The binder covers one continuous face of its target, an RRM domain-containing protein from Jeongeupia. This face is made of neighboring beta strands and the loop that ends the chain shown. Much of it is greasy or exposes bare backbone, with a few charged side chains at one edge. RRM domains are best known for binding RNA. The binder is an antibody Fv, a heavy-chain and a light-chain variable domain, and each chain is numbered sequentially from its own first residue. Every structure and every effect on binding described here is calculated, not measured.

Target sequence: MTAILIGNLPPETSADDVRTLFTDLGMSAEVSDVTIAEGLGEKLAASVTIACSSAAAEVLVQKLNGHFWNGRELNASYNPFGQ

Starting binder: VH: QVQLVQSGAEVKKPGASVKVSCETSGYSFDYNYISWVRQAPGHGLEWMGWILDGFGEKNYAQKLQGRVTMTTDTSTSTAYMELRSLRSDDTAVYYCARRDAFKPRKEYWGQGTLVTVSS VL: DIQMTQSPSSVSASVGDRVTITCRASQGIDSHLAWFQHKPGKAPKLLIYAASSLASGVPSRFSGSGSGTDFTLTISSLQPEDFATYYCQQYEDYPWTFGQGTRLEIK

How does the starting design sit on this face? In the model, heavy-chain Phe55 lies over target Thr35, Ala37, Ala45, Ala46 and Ser47, while heavy-chain Phe102 reaches target Leu5, Ile6, Gly7, Asn75 and Ala76. Heavy-chain Tyr31 and Asp30 meet the strand edge around target Glu38 to Leu40. Target Phe81, in the end loop, is surrounded mainly by light-chain residues: Ala34, Phe36, Leu46, Tyr49, Tyr91 and Trp96.

Each step below makes two swaps in the best design so far, which at first is the starting design.

Step 1: heavy-chain 102 and light-chain 30

Problem: What happens with phenylalanine 102 to aspartate in heavy-chain CDR-H3, together with aspartate 30 to alanine in light-chain CDR-L1?

Solution: Predicted affinity is much lower, so the starting design stays the best design so far. Heavy-chain Phe102 had rested on target Leu5, Ile6, Gly7, Asn75 and Ala76; light-chain Asp30 sat near target Glu58, a like charge. The changed complex has no reliable modelled placement. A likely reason is that a charged aspartate suits this largely greasy patch poorly, which easing the repulsion at Glu58 does not offset.

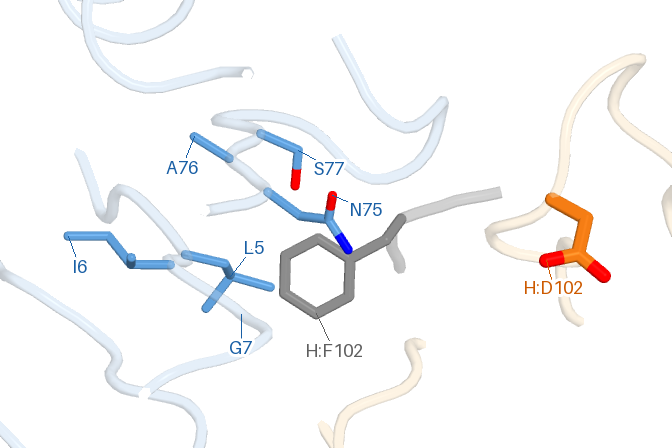
Heavy-chain phenylalanine 102 (gray) to aspartate (orange), laid onto the earlier design's pose, with target Leu5, Ile6, Gly7, Asn75, Ala76 and Ser77 in blue. These views use one predicted model apiece and draw its polar contacts as dashes; the text counts only contacts that most of the models share.

Step 2: heavy-chain 31 and 101

Problem: How does the design respond to tyrosine 31 to valine in CDR-H1 and alanine 101 to serine in CDR-H3, both heavy-chain?

Solution: The pair is strongly disfavored by the calculation and is not kept. Tyr31 had hydrogen-bonded to the backbone of target Ala37, Glu38 and Gly39 and lain against Glu38, Gly39 and Ala45. Ala101 had used its own backbone to hydrogen-bond target Ser77. No dependable pose shows what replaces these contacts. Valine is smaller and has neither ring nor hydroxyl, which probably costs contact at position 31, but the serine may share the blame.

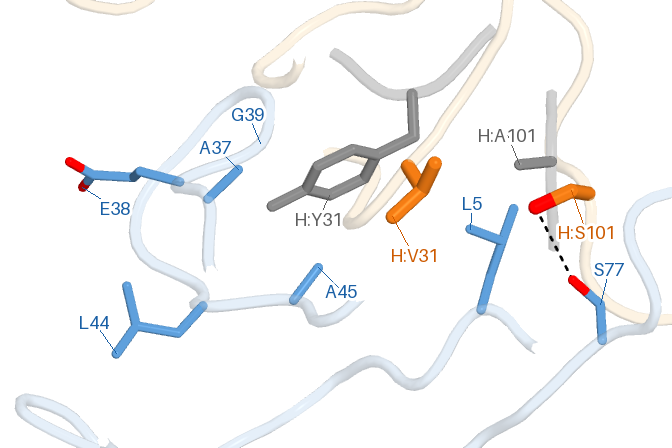
Heavy-chain tyrosine 31 to valine and alanine 101 to serine, with target Leu5, Ala37, Glu38, Gly39, Leu44, Ala45 and Ser77.

Step 3: heavy-chain 101 and light-chain 50

Problem: What if heavy-chain alanine 101 to threonine in CDR-H3 is joined by light-chain alanine 50 to leucine in CDR-L2?

Solution: This too gives a much lower predicted affinity, and the best design so far is unchanged. Heavy-chain Ala101 made its backbone hydrogen bond to target Ser77, while light-chain Ala50 only grazed target Gln83. The new arrangement cannot be modelled with confidence. Both replacements are larger, so crowding is a plausible cause, though the step cannot say at which position.

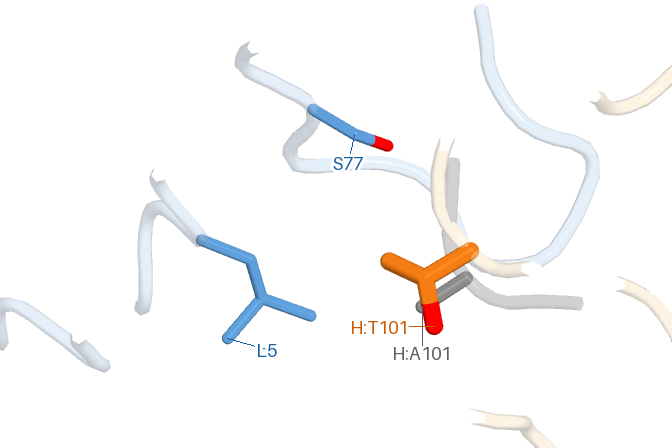
Heavy-chain alanine 101 to threonine, with target Leu5 and Ser77.

Step 4: light-chain 32 and 34

Problem: In light-chain CDR-L1, what do histidine 32 to leucine and alanine 34 to methionine do together?

Solution: Together they are heavily disfavored by the calculation, and neither is carried forward. His32 had hydrogen-bonded target Tyr78, and Ala34 had rested against target Phe81. The variant's pose is too uncertain to read. Leucine cannot form the hydrogen bond that histidine made, which may explain part of the loss; the longer methionine may add to it.

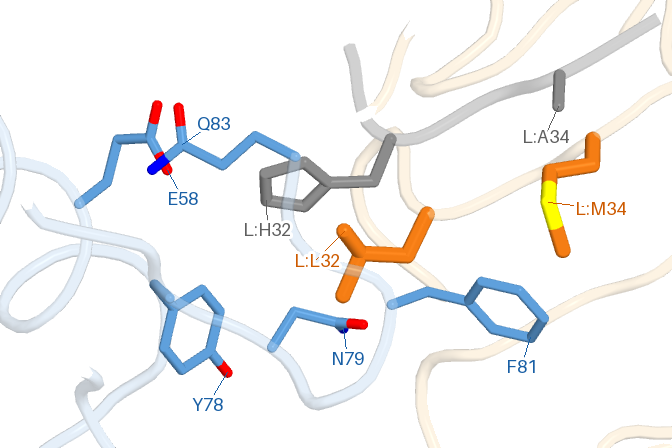
Light-chain histidine 32 to leucine and alanine 34 to methionine, with target Glu58, Tyr78, Asn79, Phe81 and Gln83.

Step 5: heavy-chain 31 and 54

Problem: What changes with tyrosine 31 to phenylalanine in CDR-H1 and glycine 54 to asparagine in CDR-H2, both heavy-chain?

Solution: Predicted affinity is much higher, and this pair becomes the best design so far. Phe31 gives up the tyrosine's hydrogen bonds but still lies against target Glu38, Gly39 and Ala45, and now Ala37 as well. Gly54 had made only slight contact with Ala37; Asn54 hydrogen-bonds the backbone of Glu38. The gain plausibly reflects a retained aromatic ring plus a new polar contact, but the two swaps are not separated.

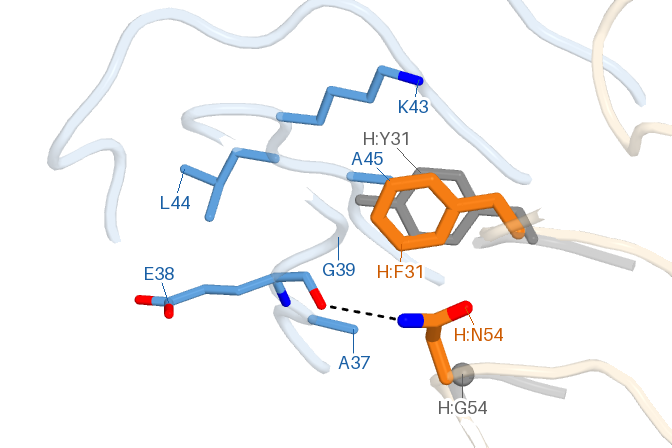
Heavy-chain tyrosine 31 to phenylalanine and glycine 54 to asparagine, with target Ala37, Glu38, Gly39, Lys43, Leu44 and Ala45.

Step 6: heavy-chain 101 and light-chain 49

Problem: How does the new best take heavy-chain alanine 101 to histidine in CDR-H3 with light-chain tyrosine 49 to leucine in the framework?

Solution: Badly, by the calculation: predicted affinity falls a long way and the pair is dropped. His101 does find target Leu5 and a hydrogen bond to Asn75, but the backbone bond to Ser77 goes. Light-chain Leu49 keeps only a trace of Tyr49's contact with target Phe81. Elsewhere, heavy-chain Asn54 loses its bond to Glu38, and Phe102 loses Leu5. The bulkier histidine probably disturbs its surroundings, new contacts notwithstanding.

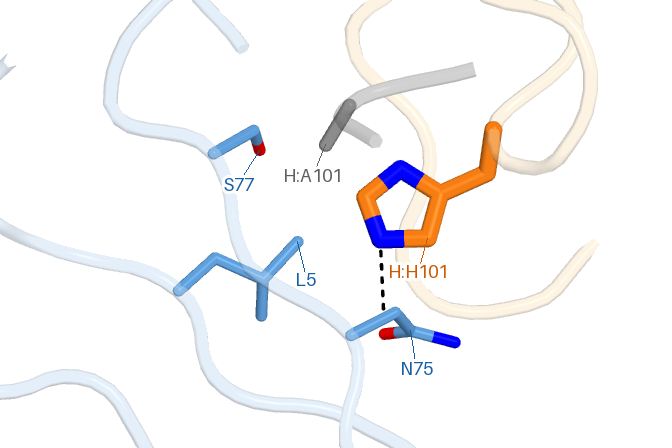
Heavy-chain alanine 101 to histidine, with the old binder laid onto the new pose and target Leu5, Asn75 and Ser77 drawn.

Step 7: heavy-chain 53 and 106

Problem: Can heavy-chain aspartate 53 to threonine in CDR-H2 and lysine 106 to arginine in CDR-H3 matter, when neither original residue holds steady contact with the target?

Solution: They are favored by the calculation, with a plain gain, and become part of the best design so far. Thr53 and Arg106 make no steady target contact either. Nearby, heavy-chain Ser28 gains a hydrogen bond to target Lys43, while Asp30 loses its packing against Leu40. These contacts do not really explain the improvement.

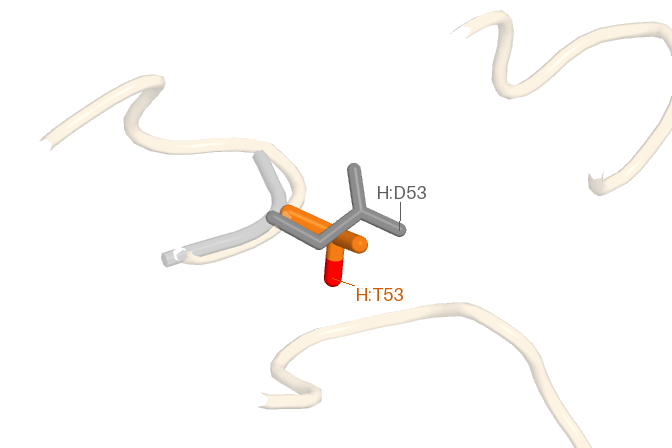
Heavy-chain aspartate 53 to threonine, with no target residue close enough to be drawn.

Step 8: heavy-chain 55 and 57

Problem: What follows from phenylalanine 55 to tryptophan and glutamate 57 to glycine, both in heavy-chain CDR-H2?

Solution: Predicted affinity is far lower, so both swaps are left behind. Yet Trp55 keeps every target contact of Phe55, adds Leu5 and hydrogen-bonds the backbone of Thr35. Glu57 loses only slight contact with Ala3 and Ser47. The visible cost lies nearby: heavy-chain Ser28 loses Lys43, and Phe31 loses Glu38 and Leu44. Perhaps the larger ring fits only by displacing its neighbors.

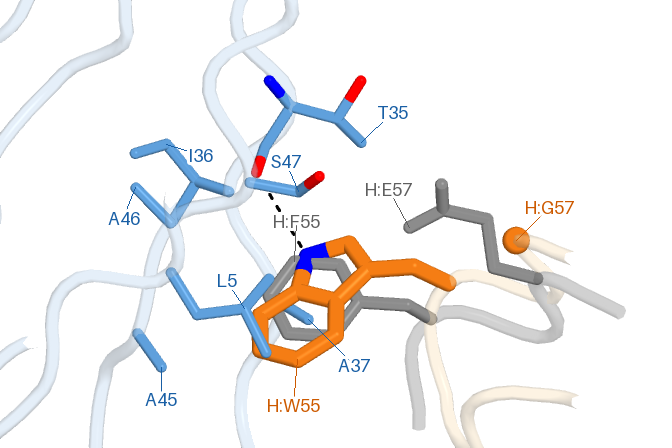
Heavy-chain phenylalanine 55 to tryptophan and glutamate 57 to glycine, with target Leu5, Thr35, Ile36, Ala37, Ala45, Ala46 and Ser47.

Step 9: heavy-chain 30 and 99

Problem: What do aspartate 30 to phenylalanine in CDR-H1 and arginine 99 to methionine in CDR-H3 do to the heavy-chain contacts?

Solution: The calculation strongly disfavors them, and the best design so far stands. Asp30 had touched target Gly39 and hydrogen-bonded the backbone of Leu40; Arg99 had hydrogen-bonded the backbone of Pro80 and lain against Phe81. The altered complex has no trustworthy pose. Neither new side chain can replace those hydrogen bonds, a likely part of the loss.

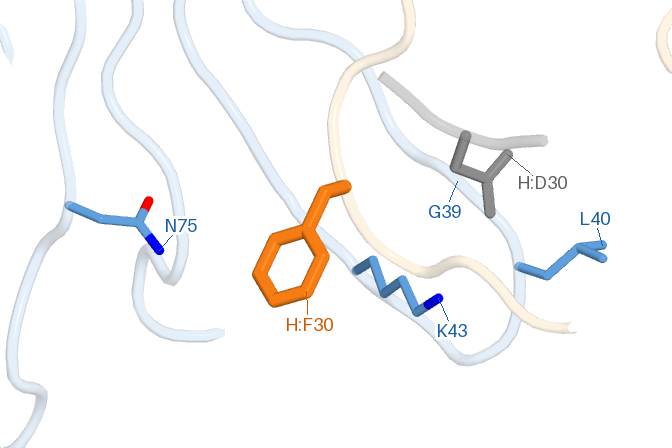
Heavy-chain aspartate 30 to phenylalanine, laid onto the earlier design's pose, with target Gly39, Leu40, Lys43 and Asn75.

Step 10: heavy-chain 55 and 102

Problem: Are aromatic rings needed at phenylalanine 55 to leucine in CDR-H2 and phenylalanine 102 to isoleucine in CDR-H3, or is greasiness enough in these heavy-chain loops?

Solution: With both rings gone, predicted affinity drops sharply, and neither swap is kept. Phe55 had covered target Thr35, Ala37, Ala45, Ala46 and Ser47; Phe102 had covered Leu5, Ile6, Gly7, Ala45, Asn75 and Ala76. The replacements cannot be placed confidently. They stay hydrophobic but are smaller and lack a flat ring, so lost coverage is the probable reason.

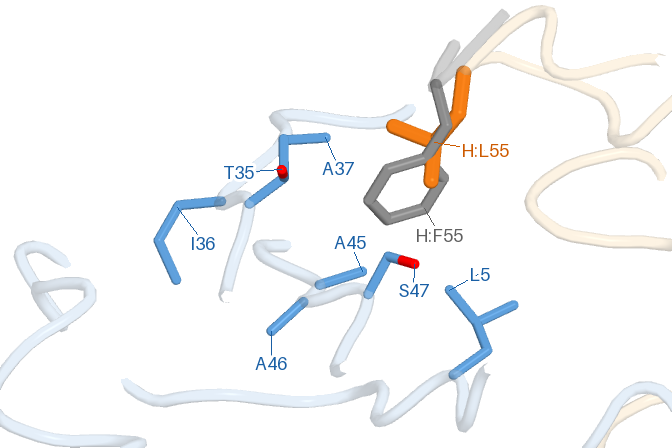
Heavy-chain phenylalanine 55 to leucine, with target Leu5, Thr35, Ile36, Ala37, Ala45, Ala46 and Ser47.

Step 11: heavy-chain 99 and light-chain 92

Problem: How does heavy-chain arginine 99 to isoleucine in CDR-H3 fare alongside light-chain glutamate 92 to asparagine in CDR-L3?

Solution: Poorly: predicted affinity is much lower, and the best design so far remains. Ile99 rests on target Pro80 and Phe81 but lacks arginine's hydrogen bond to the backbone of Pro80. Light-chain residue 92 makes only faint contact with Ser54 before and after. Heavy-chain Trp50 also loses Pro80, and light-chain Ala34 loses Phe81. The missing polar contact may be what weakens this corner.

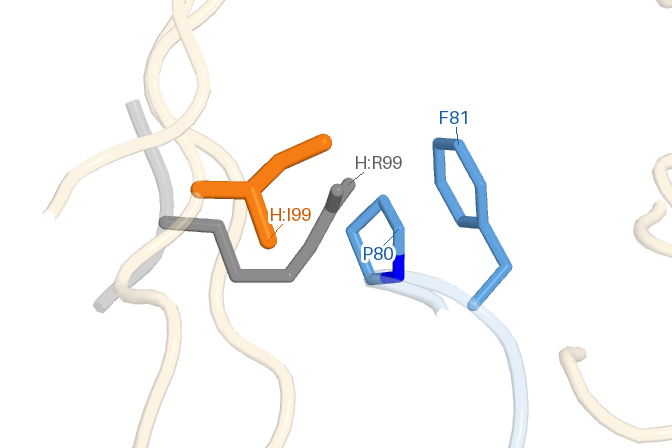
Heavy-chain arginine 99 to isoleucine, with target Pro80 and Phe81.

Step 12: heavy-chain 31 and 102

Problem: What becomes of the heavy-chain with phenylalanine 31 to leucine in CDR-H1 and phenylalanine 102 to arginine in CDR-H3?

Solution: A large fall in predicted affinity, so both phenylalanines stay. Phe31 had spanned target Ala37, Glu38, Lys43, Leu44 and Ala45, and Phe102 the patch around Leu5 and Ala76. No firm pose exists for the variant. A charged arginine probably sits badly on that mostly greasy patch, while leucine removes a second ring.

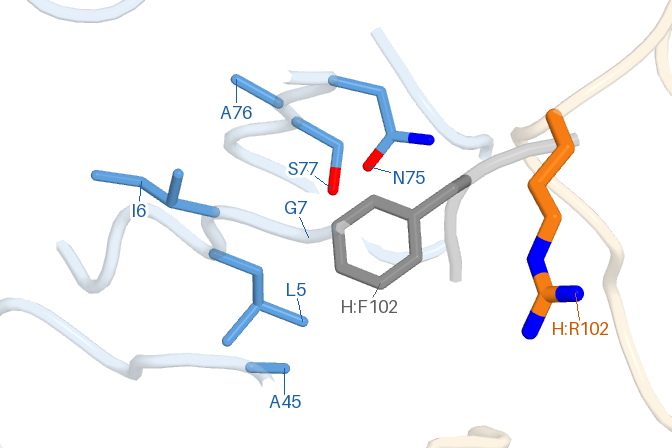
Heavy-chain phenylalanine 102 to arginine, laid onto the earlier design's pose, with target Leu5, Ile6, Gly7, Ala45, Asn75, Ala76 and Ser77.

Step 13: heavy-chain 99 and light-chain 91

Problem: What is the effect of heavy-chain arginine 99 to methionine in CDR-H3 with light-chain tyrosine 91 to aspartate in CDR-L3?

Solution: The pair is plainly disfavored by the calculation, and is not adopted. Met99 touches target Pro80 and Phe81 without the hydrogen bond to Pro80. Light-chain Asp91 still meets Phe81 but loses Asn79 and Gln83, including a hydrogen bond to Gln83. Heavy-chain Arg105 gains Phe81, while light-chain His32 loses its bond to Tyr78. Fewer polar links to the end loop may account for the drop.

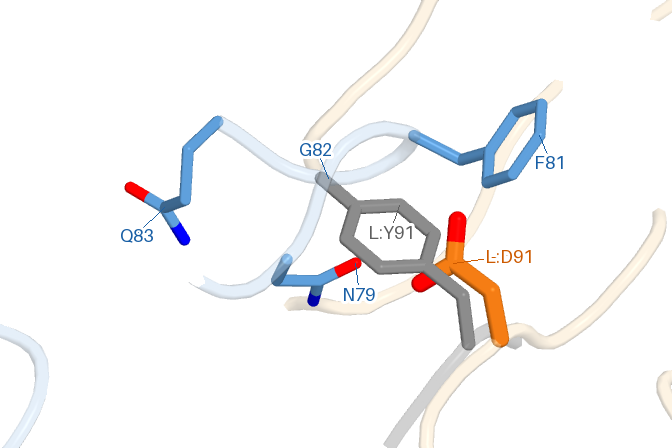
Light-chain tyrosine 91 to aspartate, with target Asn79, Phe81, Gly82 and Gln83.

Step 14: heavy-chain 33 and light-chain 91

Problem: What if heavy-chain tyrosine 33 to asparagine in CDR-H1 is combined with light-chain tyrosine 91 to serine in CDR-L3?

Solution: Predicted affinity is much lower, and the best design so far is kept. Asn33 trades target Leu5 for Phe81 while holding Pro80. Light-chain Ser91 leaves only a faint touch on Gln83 where Tyr91 had met Asn79, Phe81 and Gln83. Heavy-chain Arg99 also loses its hydrogen bond to Pro80. Two small polar side chains probably cover less than two tyrosines.

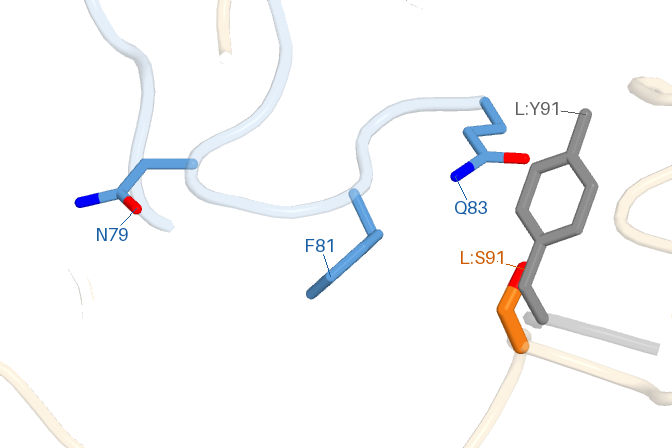
Light-chain tyrosine 91 to serine, with target Asn79, Phe81 and Gln83.

Step 15: heavy-chain 102 and 107

Problem: Within heavy-chain CDR-H3, does phenylalanine 102 to tryptophan, with glutamate 107 to aspartate, suit the target?

Solution: Not according to the calculation, which disfavors the pair strongly; Phe102 and Glu107 remain. Trp102 keeps target Leu5, Ile6, Gly7, Asn75 and Ala76 but loses Ala45, and Asp107 loses a slight contact with Phe81. Heavy-chain Ser28, Trp50 and Arg99 lose contacts with Lys43, Pro80 and the Pro80 backbone respectively. The larger ring may be too big to fit without such shifts.

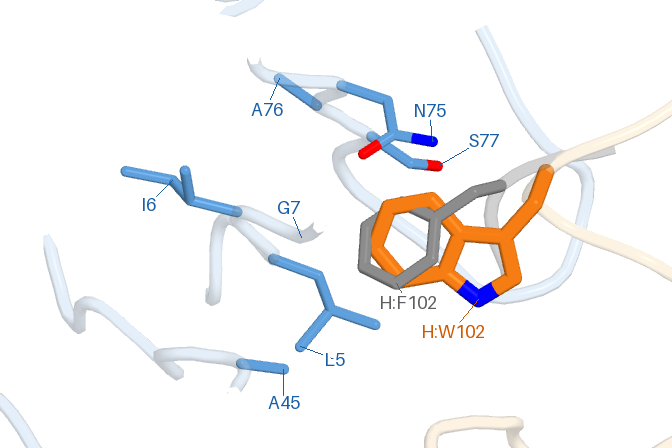
Heavy-chain phenylalanine 102 to tryptophan, with target Leu5, Ile6, Gly7, Ala45, Asn75, Ala76 and Ser77.

Step 16: heavy-chain 31 and 101

Problem: How do phenylalanine 31 to methionine in CDR-H1 and alanine 101 to histidine in CDR-H3 affect the heavy-chain together?

Solution: Predicted affinity again comes out far lower, and neither swap is retained. Phe31 had covered target Ala37, Glu38, Lys43, Leu44 and Ala45, and Ala101 had held Ser77 through its backbone. The new pose is unreliable. Methionine is greasy but not aromatic, and histidine is much larger than alanine; either could plausibly be the cause.

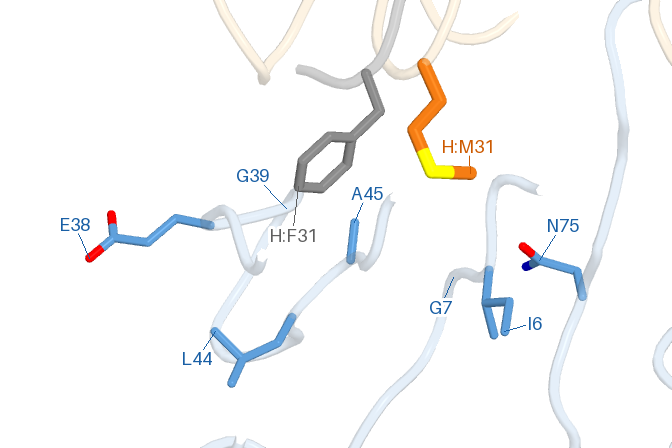
Heavy-chain phenylalanine 31 to methionine, with target Ile6, Gly7, Glu38, Gly39, Leu44, Ala45 and Asn75.

The best design overall

Which design comes out on top? It is the one reached at step 7, carrying four heavy-chain swaps: tyrosine 31 to phenylalanine, aspartate 53 to threonine, glycine 54 to asparagine and lysine 106 to arginine. Its predicted affinity is much higher than the starting design's.

Final binder: VH: QVQLVQSGAEVKKPGASVKVSCETSGYSFDFNYISWVRQAPGHGLEWMGWILTNFGEKNYAQKLQGRVTMTTDTSTSTAYMELRSLRSDDTAVYYCARRDAFKPRREYWGQGTLVTVSS VL: DIQMTQSPSSVSASVGDRVTITCRASQGIDSHLAWFQHKPGKAPKLLIYAASSLASGVPSRFSGSGSGTDFTLTISSLQPEDFATYYCQQYEDYPWTFGQGTRLEIK

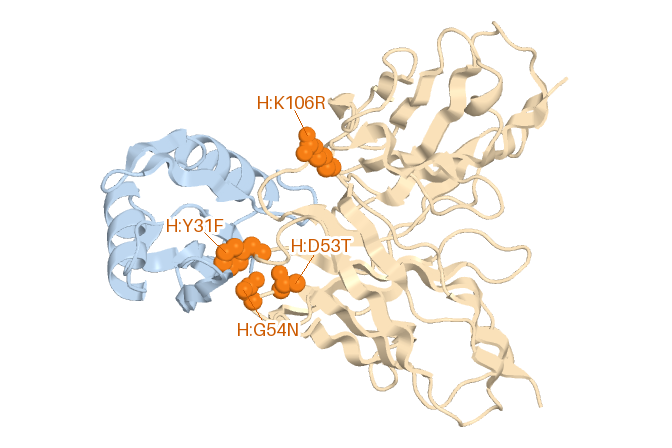
The whole final complex, target pale blue and binder pale orange, with the side chains that differ from the start as orange spheres.

What this target wants from a binder

What do the predictions favor? Because every step joins two swaps, these lessons describe patterns, not proven single effects.

On the strands, they favor phenylalanine at heavy-chain 55 and 102. Smaller, charged or larger replacements at 102, and both leucine and tryptophan at 55, all come with large losses. Heavy-chain 31 also favors phenylalanine: it arrives with a large gain, while valine, leucine and methionine accompany losses. Asparagine at heavy-chain 54 suits the exposed backbone of target Glu38, though its share of that gain is unknown.

At heavy-chain 101, small alanine is the safest choice, since serine, threonine and histidine all appear in losing pairs. Heavy-chain Asp30 and Arg99 offer hydrogen bonds to target backbone that greasy replacements cannot make.

Around the end loop, the predictions favor tyrosine at light-chain 91, which reaches target Asn79, Phe81 and Gln83, and they give no support for changing light-chain His32, Ala34 or Tyr49. What should be avoided is charge on the greasy strand patch, extra bulk where the fit is already close, and the loss of aromatic rings. Threonine 53 and arginine 106 are worth keeping as a pair, though their benefit remains unexplained.